The target is a Fido domain-containing protein from Azospirillum.

Target sequence: MFHTTLSCPSWEYSTIPGHDDVLKQRAQAVLSHIGTASPTAVLFLASDTRTVHGTYFENLTPPGCDYYRGHYRGEKFPCLEGCEVGISSDPRVGHKAYSVPEKMKIFAKDMDEAVQSVDVAWAANNQVFSKAEKLYRSVRTVAALFVYFLEVHPYANGNGHMARFILIALLRRYGLFLSRWPIHPRPADPPYSKCIALYRDGHPIHLEKFILNCI

Starting minibinder sequence: MAEGSFAFIADLLESGEADDMSPEELDELFRIFARAAGITDPDEYLEAMWELIRGLHEKGQYEYELTALEEALERFPDNPELRERYEEVKEEL

Computed backbone of the complex, before any changes:
């Protein structure tokens, strides 16, 4: 132990044989689970995805780093505490590891507030808020939370899977079911990645429309 | 119900959020909202569009009123009331 040099491997779940079929299977299991859960339980799972992430990526982590699943970057694990991630095309993506646990607490609070506003709209009769307006308010809110989660990038990998799960879970609370928006693999790309980039550049309508077309 | 179903689109347009959409993209968006509102009848769709158009007019939002009129004329190109209103609103600009 004292003489062991820890190497922090990159997490590449795709190097494990059969991962694609496992992730497709587990996506079905996750969706089945939230289909029987209460709206409050679904909101909790969307606000703190660590249990879902941990189960979803079971047996898909590198040797010696099983704690990559189910834990945020910045938590007290040897290869997570200082784990930095990002995409070369956008420096906004991947908040600093040390800040991630607190930013995820803020994210959960922000989600609760945003969802409460949408809950109020759905509780109103259709003369106050038409079904089209309820739909749009829902999609606008989940698109914002989806991009927000992706920007924090709280996991060593599987951020896209959890962001897509959050969006599905929150919409299902209102009886809105998606097609062509799987947890795994990603939705049709192009234009999926471009819609996200446009959202970050101040043009949210493209991602919102993409999501609307999946309902 | 739902006669005010398109009134929220005025807020969407006024926000500028849709300003970079092509006419085709905007038409697709309006069709999505019509479907969500359960509007399958062309006459009902036209009435929903008139509600939006009149609401924008009352607010003095003539540029967005023209946008809504252009969308309505995409679906109803031969409607004389829409064409007349379109020409009238262009004079306000």
């Amino acid at each position: 132990m004292f003489h062991t040099t820890l190497s922090c491997p990159s997490w590449e779940y795709s190097t494990i044989p059969g991962h694609d079929d496992v992730l497709k299977q587990r996506a079905q299991a996750v969706l089945s689970h939230i289909g029987t859960a209460s709206p409050t339980a679904v909101l909790f799972l969307a606000s703190d995805t660590r249990t879902v992430h941990g189960t979803y990526f079971e047996n898909l982590t590198p040797p010696g780093c099983d704690y990559y699943r189910g834990h945020y970057r910045g938590e007290k694990f040897p290869c997570l505490e200082g784990c930095e991630v990002g995409i070369s095309s956008d420096p906004r993506v991947g908040h600093k590891a040390y800040s991630v646990p607190e930013k995820m607490k803020i994210f959960a609070k922000d989600m609760d507030e945003a969802v409460q506003s949408v809950d109020v709209a759905w509780a109103a009769n259709n003369q106050v808020f038409s079904k089209a307006e309820k739909l749009y308010r829902s999609v606008r809110t989940v698109a914002a939370l989806f991009v927000y989660f992706l920007e924090v990038h709280p996991y060593a990998n599987g951020n896209g899977h959890m962001a897509r799960f959050i969006l599905i879970a929150l919409l299902r609370r209102y009886g809105l079911f998606l097609s062509r928006w799987p947890i795994h693999p990603r939705p049709a790309d192009p234009p999926y990645s471009k819609c996200i980039a446009l959202y970050r550049d101040g043009h949210p309508i493209h991602l919102e429309k993409f999501i609307l077309n999946c309902i | 119900m739902a006669e005010g179903s398109f009134a929220f689109i005025a807020d969407l347009l006024e926000s500028g959020e849709a300003d970079d959409m092509s006419p085709e993209e905007l038409d697709e968006l309006f069709r999505i909202f019509a479907r969500a509102a359960g509007i399958t009848d062309p006459d009902e769709y036209l009435e929903a569009m008139w509600e939006l158009i009149r609401g924008l007019h009352e607010k003095g939002q003539y540029e967005y009123e023209l946008t809504a009129l252009e969308e309505a004329l995409e679906r109803f190109p031969d409607n004389p009331e829409l064409r007349e209103r379109y020409e009238e609103v262009k004079e306000e600009l």

Every structure and binding effect described here is predicted by computation rather than measured.

## Mutant 1

Problem: What do Ser5→Leu, Asp20→Gly and Glu71→Met do to the starting binder?

Solution: Predicted binding is much weaker, and the starting design remains the current lead. Two loop positions held hydrogen bonds: Ser5 through its backbone to target Ser130, and Asp20 to target His206. Glu71, in helix 4, had no steady contact. The mutant cannot be placed reliably, but glycine removes the side chain that met His206 and may loosen the loop.

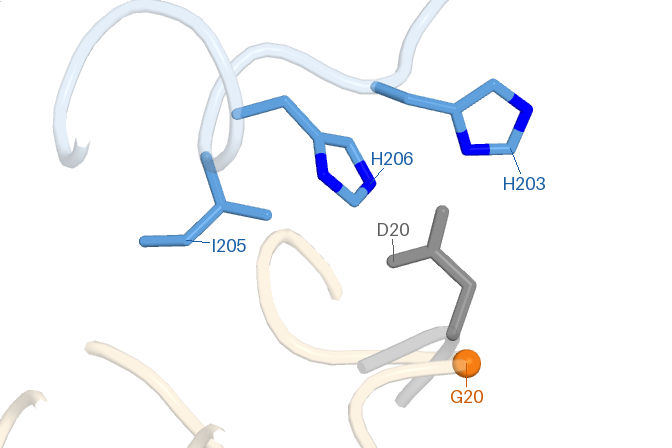
Asp20→Gly laid onto the earlier design's pose near target His203, Ile205 and His206, with the old side chain gray, the new residue orange and the target's residues blue. Dashes in these pictures mark polar contacts in a single prediction; the text follows the consensus of the predictions, so the two can differ.

## Mutant 2

Problem: How does the binder respond to Glu17→Arg, Leu29→Phe and Glu71→Ala?

Solution: Predicted binding is stronger, and all three mutations enter the current lead. In the binder's loop, Glu17 sat near a like charge, target Glu208. Arginine forms a salt bridge there, keeps the hydrogen bond to target Tyr136 and the contact with Pro204, and also rests against Arg140.

In helix 2, Phe29 reaches beyond target Ile205 to Lys209 and Leu212, while Ala71 stays off the interface. Turning repulsion into attraction is a plausible source of the gain, though no mutation is tested alone.

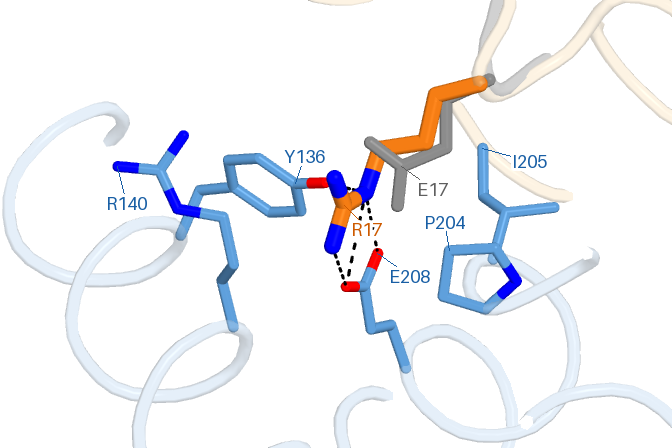
Glu17→Arg beside target Tyr136, Arg140, Pro204 and Glu208.

## Mutant 3

Problem: What follows from Phe8→Val, Arg17→Glu and Met21→Leu?

Solution: The predicted effect is strongly negative. Phe8, in helix 1, covered target Ala132, Glu133 and Tyr136, whereas the smaller valine reaches only Tyr136. Glu17 pairs with target Arg140 but gives up the bonds to Glu208 and Tyr136. In the loop, Leu21 keeps target Ile205 and loses His206, and binder Asp20 slips off target His203. The new salt bridge apparently cannot repay these losses.

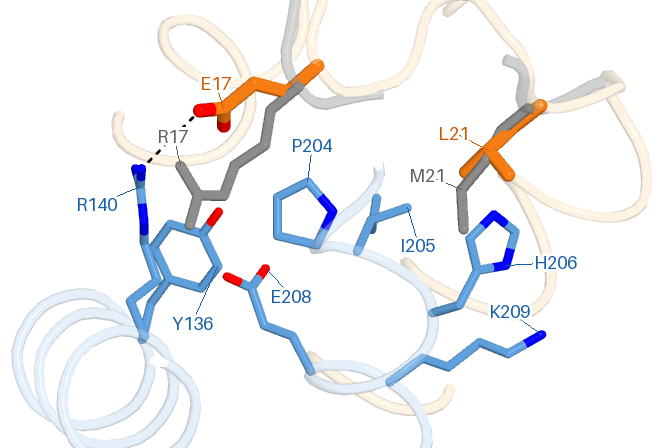
Arg17→Glu and Met21→Leu with target Tyr136, Arg140, Ile205, His206 and Glu208.

## Mutant 4

Problem: Where do Ala2→Ser, Glu28→Pro and Arg35→Leu take the design?

Solution: They are predicted to destabilize the complex greatly, leaving its arrangement uncertain. Binder Ala2 and Arg35 had no lasting contacts, but Glu28 formed a salt bridge with target Lys209. Proline removes that charge and cannot donate a backbone hydrogen bond, so it may also distort helix 2.

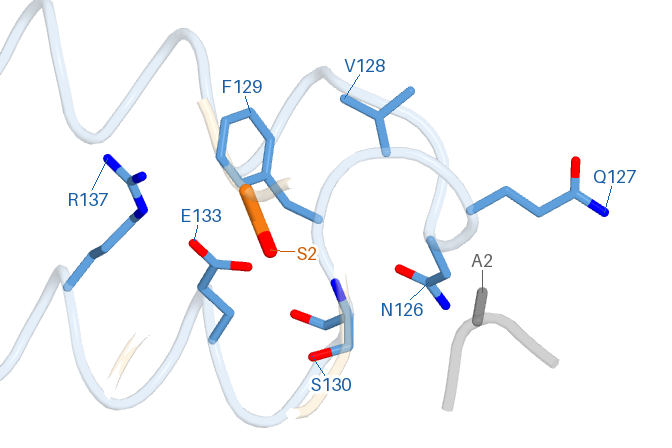
Ala2→Ser laid onto the earlier design's pose, near target Asn126, Gln127 and Ser130.

## Mutant 5

Problem: What if Glu28→Pro comes with Glu3→Arg and Arg17→Lys?

Solution: Predicted binding is again much weaker, with no dependable placement. Binder Glu3 had no regular partner, while lysine at 17 keeps arginine's charge but lacks its broad hydrogen-bonding group. The proline shared with mutant 4 is a reasonable suspect, although neither mutant isolates it.

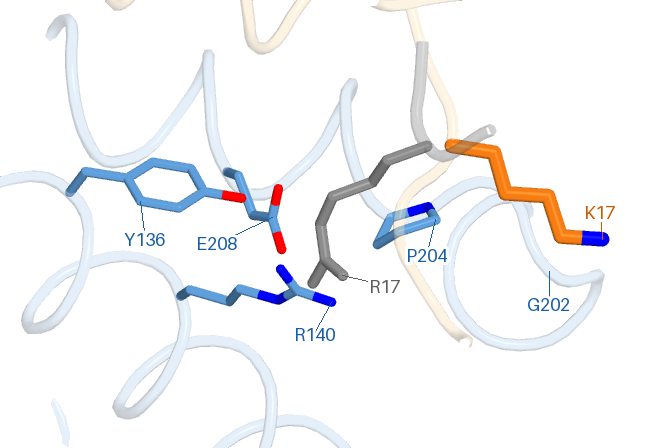
Arg17→Lys near target Tyr136, Arg140, Pro204 and Glu208.

## Mutant 6

Problem: How do Phe8→Val and Arg17→Glu fare as a pair?

Solution: The predicted effect is negative. Val8 touches target Glu133 and Tyr136 but misses Ala132, Glu17 retains only target Pro204, and binder Asp20 loses a hydrogen bond to target His203. The setback is smaller than in mutant 3, which differs only by Met21→Leu, suggesting that flexible methionine fits better at 21, at least in this background.

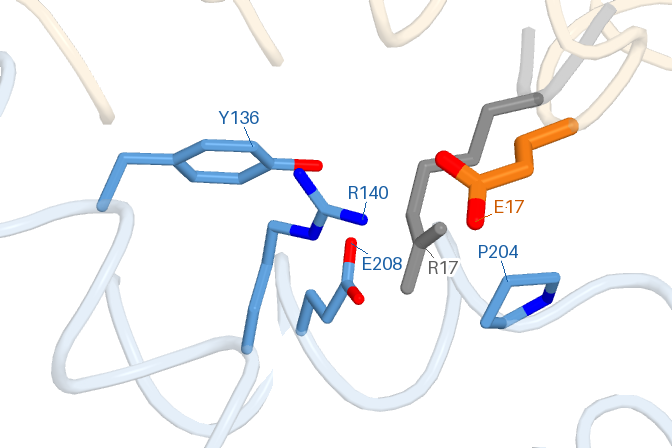
Arg17→Glu among target Tyr136, Arg140, Pro204 and Glu208.

## Mutant 7

Problem: What happens with the aromatic mutations Leu12→Phe, Arg17→Phe and Glu28→Tyr?

Solution: Binding is predicted to be far weaker, and the new contacts cannot be read reliably. Leu12, in helix 1, nestled against target Tyr136 and Ile205, where a ring may be too bulky. The other mutations remove the charges that paired with target Glu208 and Lys209, and neutral rings cannot replace salt bridges.

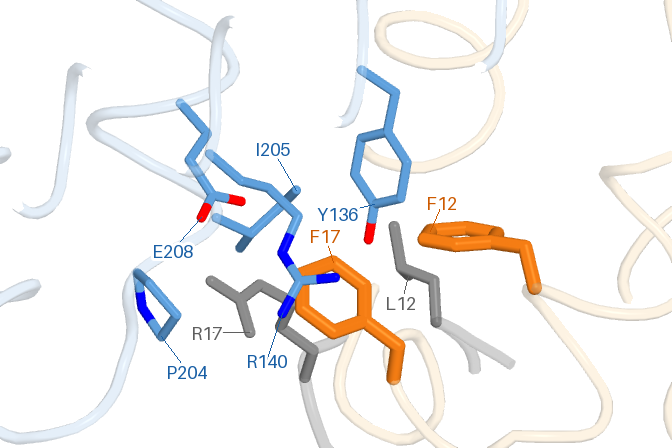
Arg17→Phe and Leu12→Phe with target Tyr136, Arg140, Ile205 and Glu208.

## Mutant 8

Problem: How does helix 2 take Phe33→Met and Ala37→Pro?

Solution: This pair is predicted to destabilize the complex severely. Phe33 lay against target Ala132, Leu135, Tyr136 and Leu212, a largely hydrophobic patch, and Ala37 also met Ala132. Methionine may cover the patch less well and proline may bend the helix, but there is no trustworthy bound structure to check either idea.

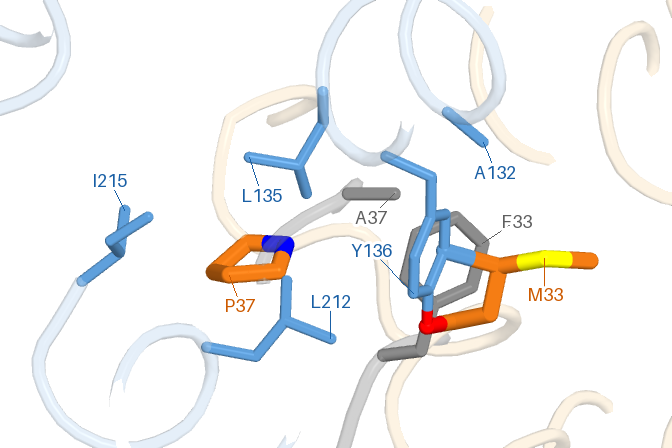
Phe33→Met and Ala37→Pro near target Ala132, Leu135, Tyr136 and Leu212.

## Mutant 9

Problem: What is the effect of Ala2→Asp, Phe8→Arg and Ala37→Met?

Solution: Predicted binding is much weaker. Arg8 gains a salt bridge to target Glu133 but abandons Ala132 and Tyr136, and binder Asp20 loses its hydrogen bond to target His206. Asp2 only grazes target Asn126 and Ser130, while Met37 still meets Ala132. A charge pair seems a poor exchange for the ring's packing, though the other mutations may contribute.

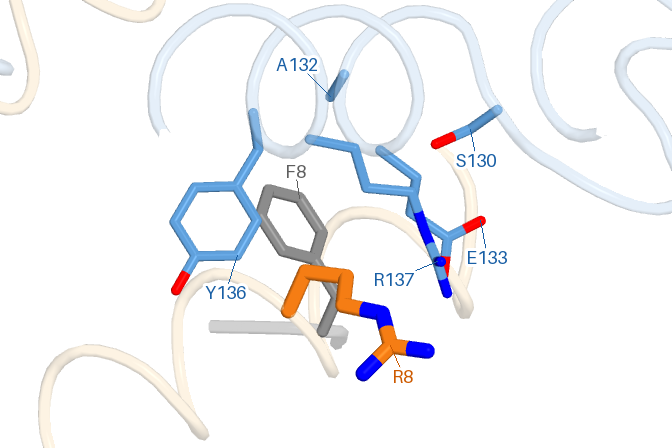
Phe8→Arg beside target Ala132, Glu133 and Tyr136.

## Mutant 10

Problem: What comes of combining Leu12→Phe, Glu28→Ser and Ala37→Leu?

Solution: The predicted effect is large and negative, and the binder's position becomes unclear. Serine cannot keep the salt bridge to target Lys209. The other mutations add bulk where the binder already touched the target, at Tyr136 and Ile205 for Leu12 and at Ala132 for Ala37, so crowding is also possible.

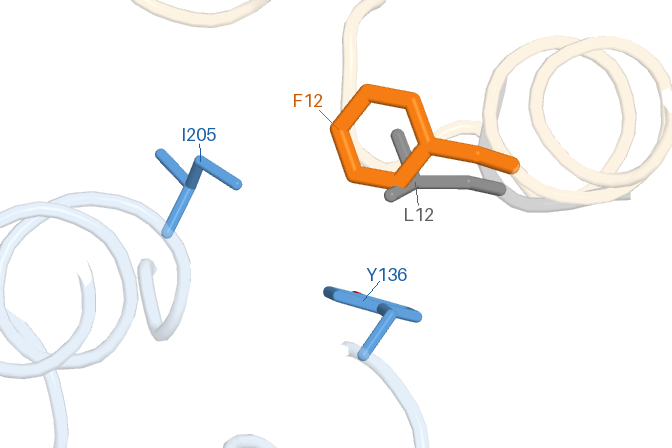
Leu12→Phe next to target Tyr136 and Ile205.

## Mutant 11

Problem: How does Phe8→Val behave alongside Phe29→Tyr?

Solution: Predicted binding is weaker. Tyr29 keeps phenylalanine's contacts with target Ile205, Lys209 and Leu212. Val8, however, reaches only target Glu133, and binder Leu12 loses target Tyr136. Binder Asp11 gains a hydrogen bond to that tyrosine and a salt bridge to target Arg140, yet these polar links appear not to replace helix 1's lost packing.

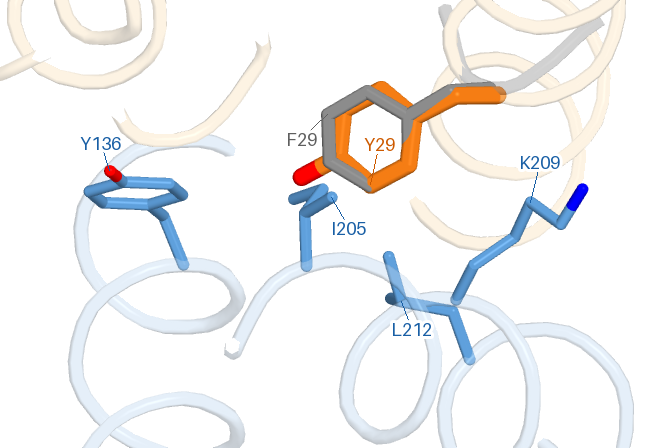
Phe29→Tyr with target Tyr136, Ile205, Lys209 and Leu212.

## Mutant 12

Problem: What do Ala18→Met and Phe33→Asn change?

Solution: They are predicted to destabilize the complex sharply, and no clear binding mode emerges. Ala18, in the loop, only brushed target Ile205, and methionine needs more room. Asparagine puts a small polar amide where Phe33 met target Ala132, Leu135, Tyr136 and Leu212. As in mutant 8, losing the ring is a likely cost.

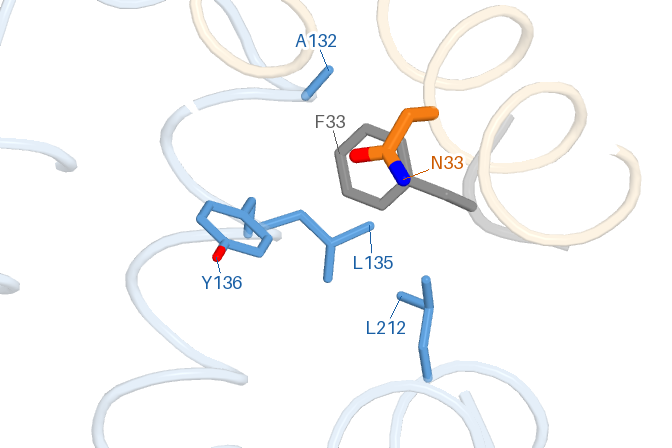
Phe33→Asn facing target Ala132, Leu135, Tyr136 and Leu212.

## Mutant 13

Problem: What happens when helix 2 receives Glu28→Trp and Ala37→Ile?

Solution: Predicted binding is far weaker. Tryptophan has no negative charge to offer target Lys209, and branched isoleucine is both bulkier and less helix-friendly than the alanine beside target Ala132. Either could matter, but the modelled complex is too uncertain to tell.

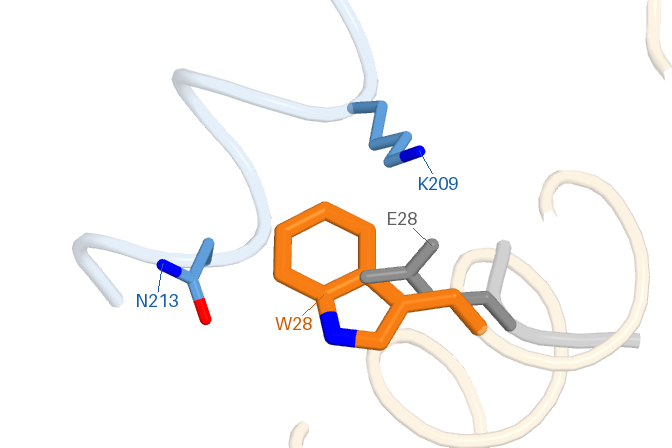
Glu28→Trp near target Lys209 and Asn213.

## Mutant 14

Problem: How do the charge-preserving mutations Arg17→Lys and Glu28→Asp perform?

Solution: Their predicted effect is negative. Lys17 touches target Pro204 but loses the hydrogen bond to Tyr136, the contact with Arg140 and the salt bridge to Glu208. The shorter Asp28 still pairs with target Lys209 but no longer lies against it. Shape and reach seem to matter as well as charge.

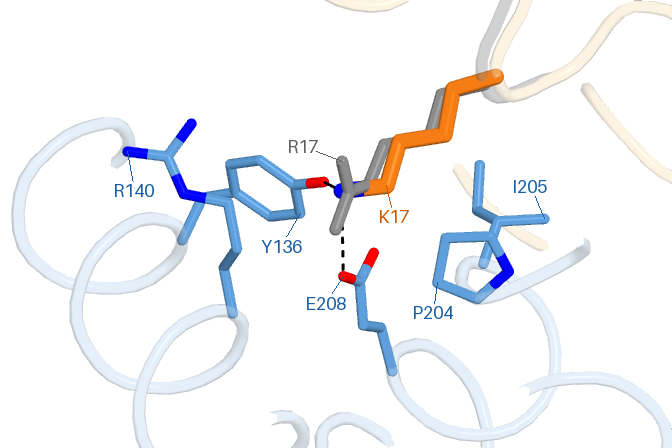
Arg17→Lys beside target Tyr136, Arg140, Pro204, Ile205 and Glu208.

## Mutant 15

Problem: What results from Ala2→Lys with Phe8→Leu?

Solution: Predicted binding is much weaker. Lys2, in the opening loop, finds no steady partner, and Leu8 keeps target Tyr136 while losing Ala132 and Glu133. Hydrophobicity alone may be insufficient at position 8. The contacts do not explain why this mutant falls further than mutants 6 and 11, which carry the smaller valine.

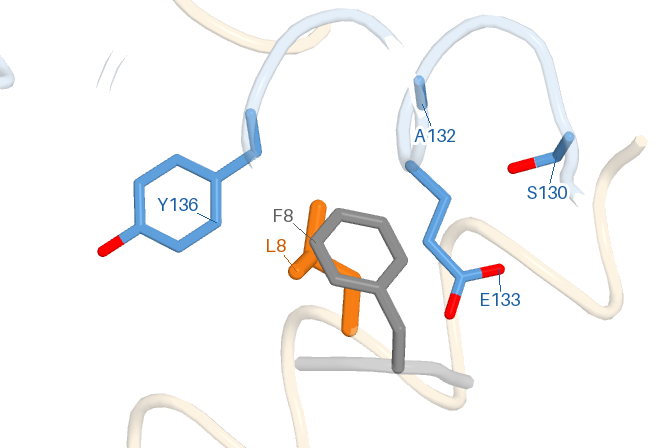
Phe8→Leu with target Ser130, Ala132, Glu133 and Tyr136.

## Mutant 16

Problem: Where do Ala7→Ser and Phe29→Leu leave the binder?

Solution: The pair is predicted to stabilize the complex, and this mutant becomes the current lead. Position 7, in helix 1, has no steady contact before or after. Restoring Leu29 keeps target Ile205 and Lys209 but gives up Leu212, so the contacts do not account for the gain. The result does suggest that Phe29 was not essential to mutant 2's advance.

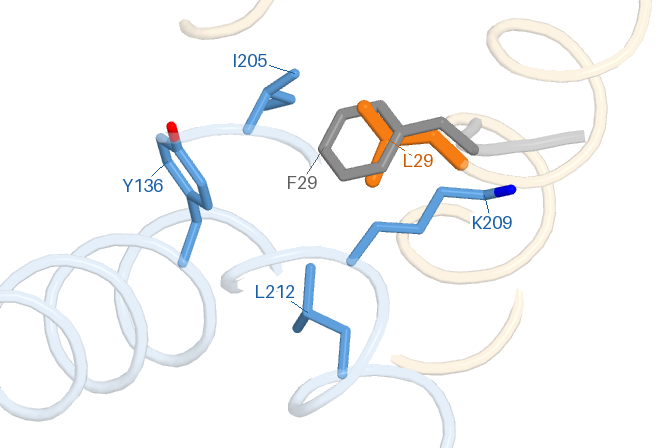
Phe29→Leu beside target Tyr136, Ile205, Lys209 and Leu212.

## Mutant 17

Problem: What do Phe8→Val, Arg17→Glu and Phe33→Val do to the current lead?

Solution: The predicted effect is strongly negative, with no reliable bound arrangement. The valines remove two rings that shared target Ala132 and Tyr136. Arg17 sat near a like charge, target Arg140, but paired with Glu208, and glutamate reverses both relationships. Lost packing and the lost bridge probably add up.

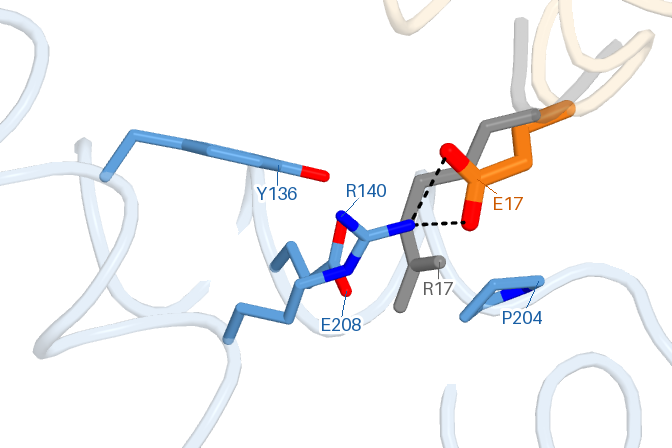
Arg17→Glu near target Tyr136, Arg140, Pro204 and Glu208.

## What this target wants

The best design is mutant 16, whose predicted binding is much stronger than the starting binder's. It carries Ala7→Ser, Glu17→Arg and Glu71→Ala, of which only Arg17 steadily contacts the target.

Final sequence: MAEGSFSFIADLLESGRADDMSPEELDELFRIFARAAGITDPDEYLEAMWELIRGLHEKGQYEYELTALEAALERFPDNPELRERYEEVKEEL

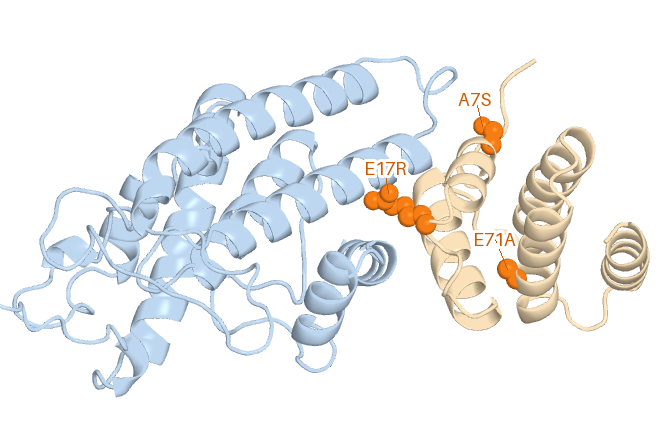
The whole final complex, with the target pale blue, the binder pale orange and the side chains that differ from the start as orange spheres.

The predictions favor a hydrophobic center, with the binder's Phe8 and Phe33 rings against target Ala132 and Tyr136. Binder Leu12, Met21 and Leu29 gather around target Ile205, while Ile32 and Phe33 cover target Leu212. Position 29 does not appear to need a ring, and alanines at 36 and 37 seem to suit the space near target Ala132.

Around that center, they favor polar side chains with the right reach. Binder Arg17 bonds to target Glu208 and Tyr136, binder Glu28 pairs with target Lys209, and binder Asp20 hydrogen-bonds to target His203 and His206. The backbone of binder Ser5 adds a link to target Ser130.

They disfavor designs that replace the rings at binder positions 8 or 33, alter the charge or shape at 17 or 28, add bulk at 12 or 37, or put proline in helix 2. Because every mutant combines mutations, these preferences are inferred from recurring patterns.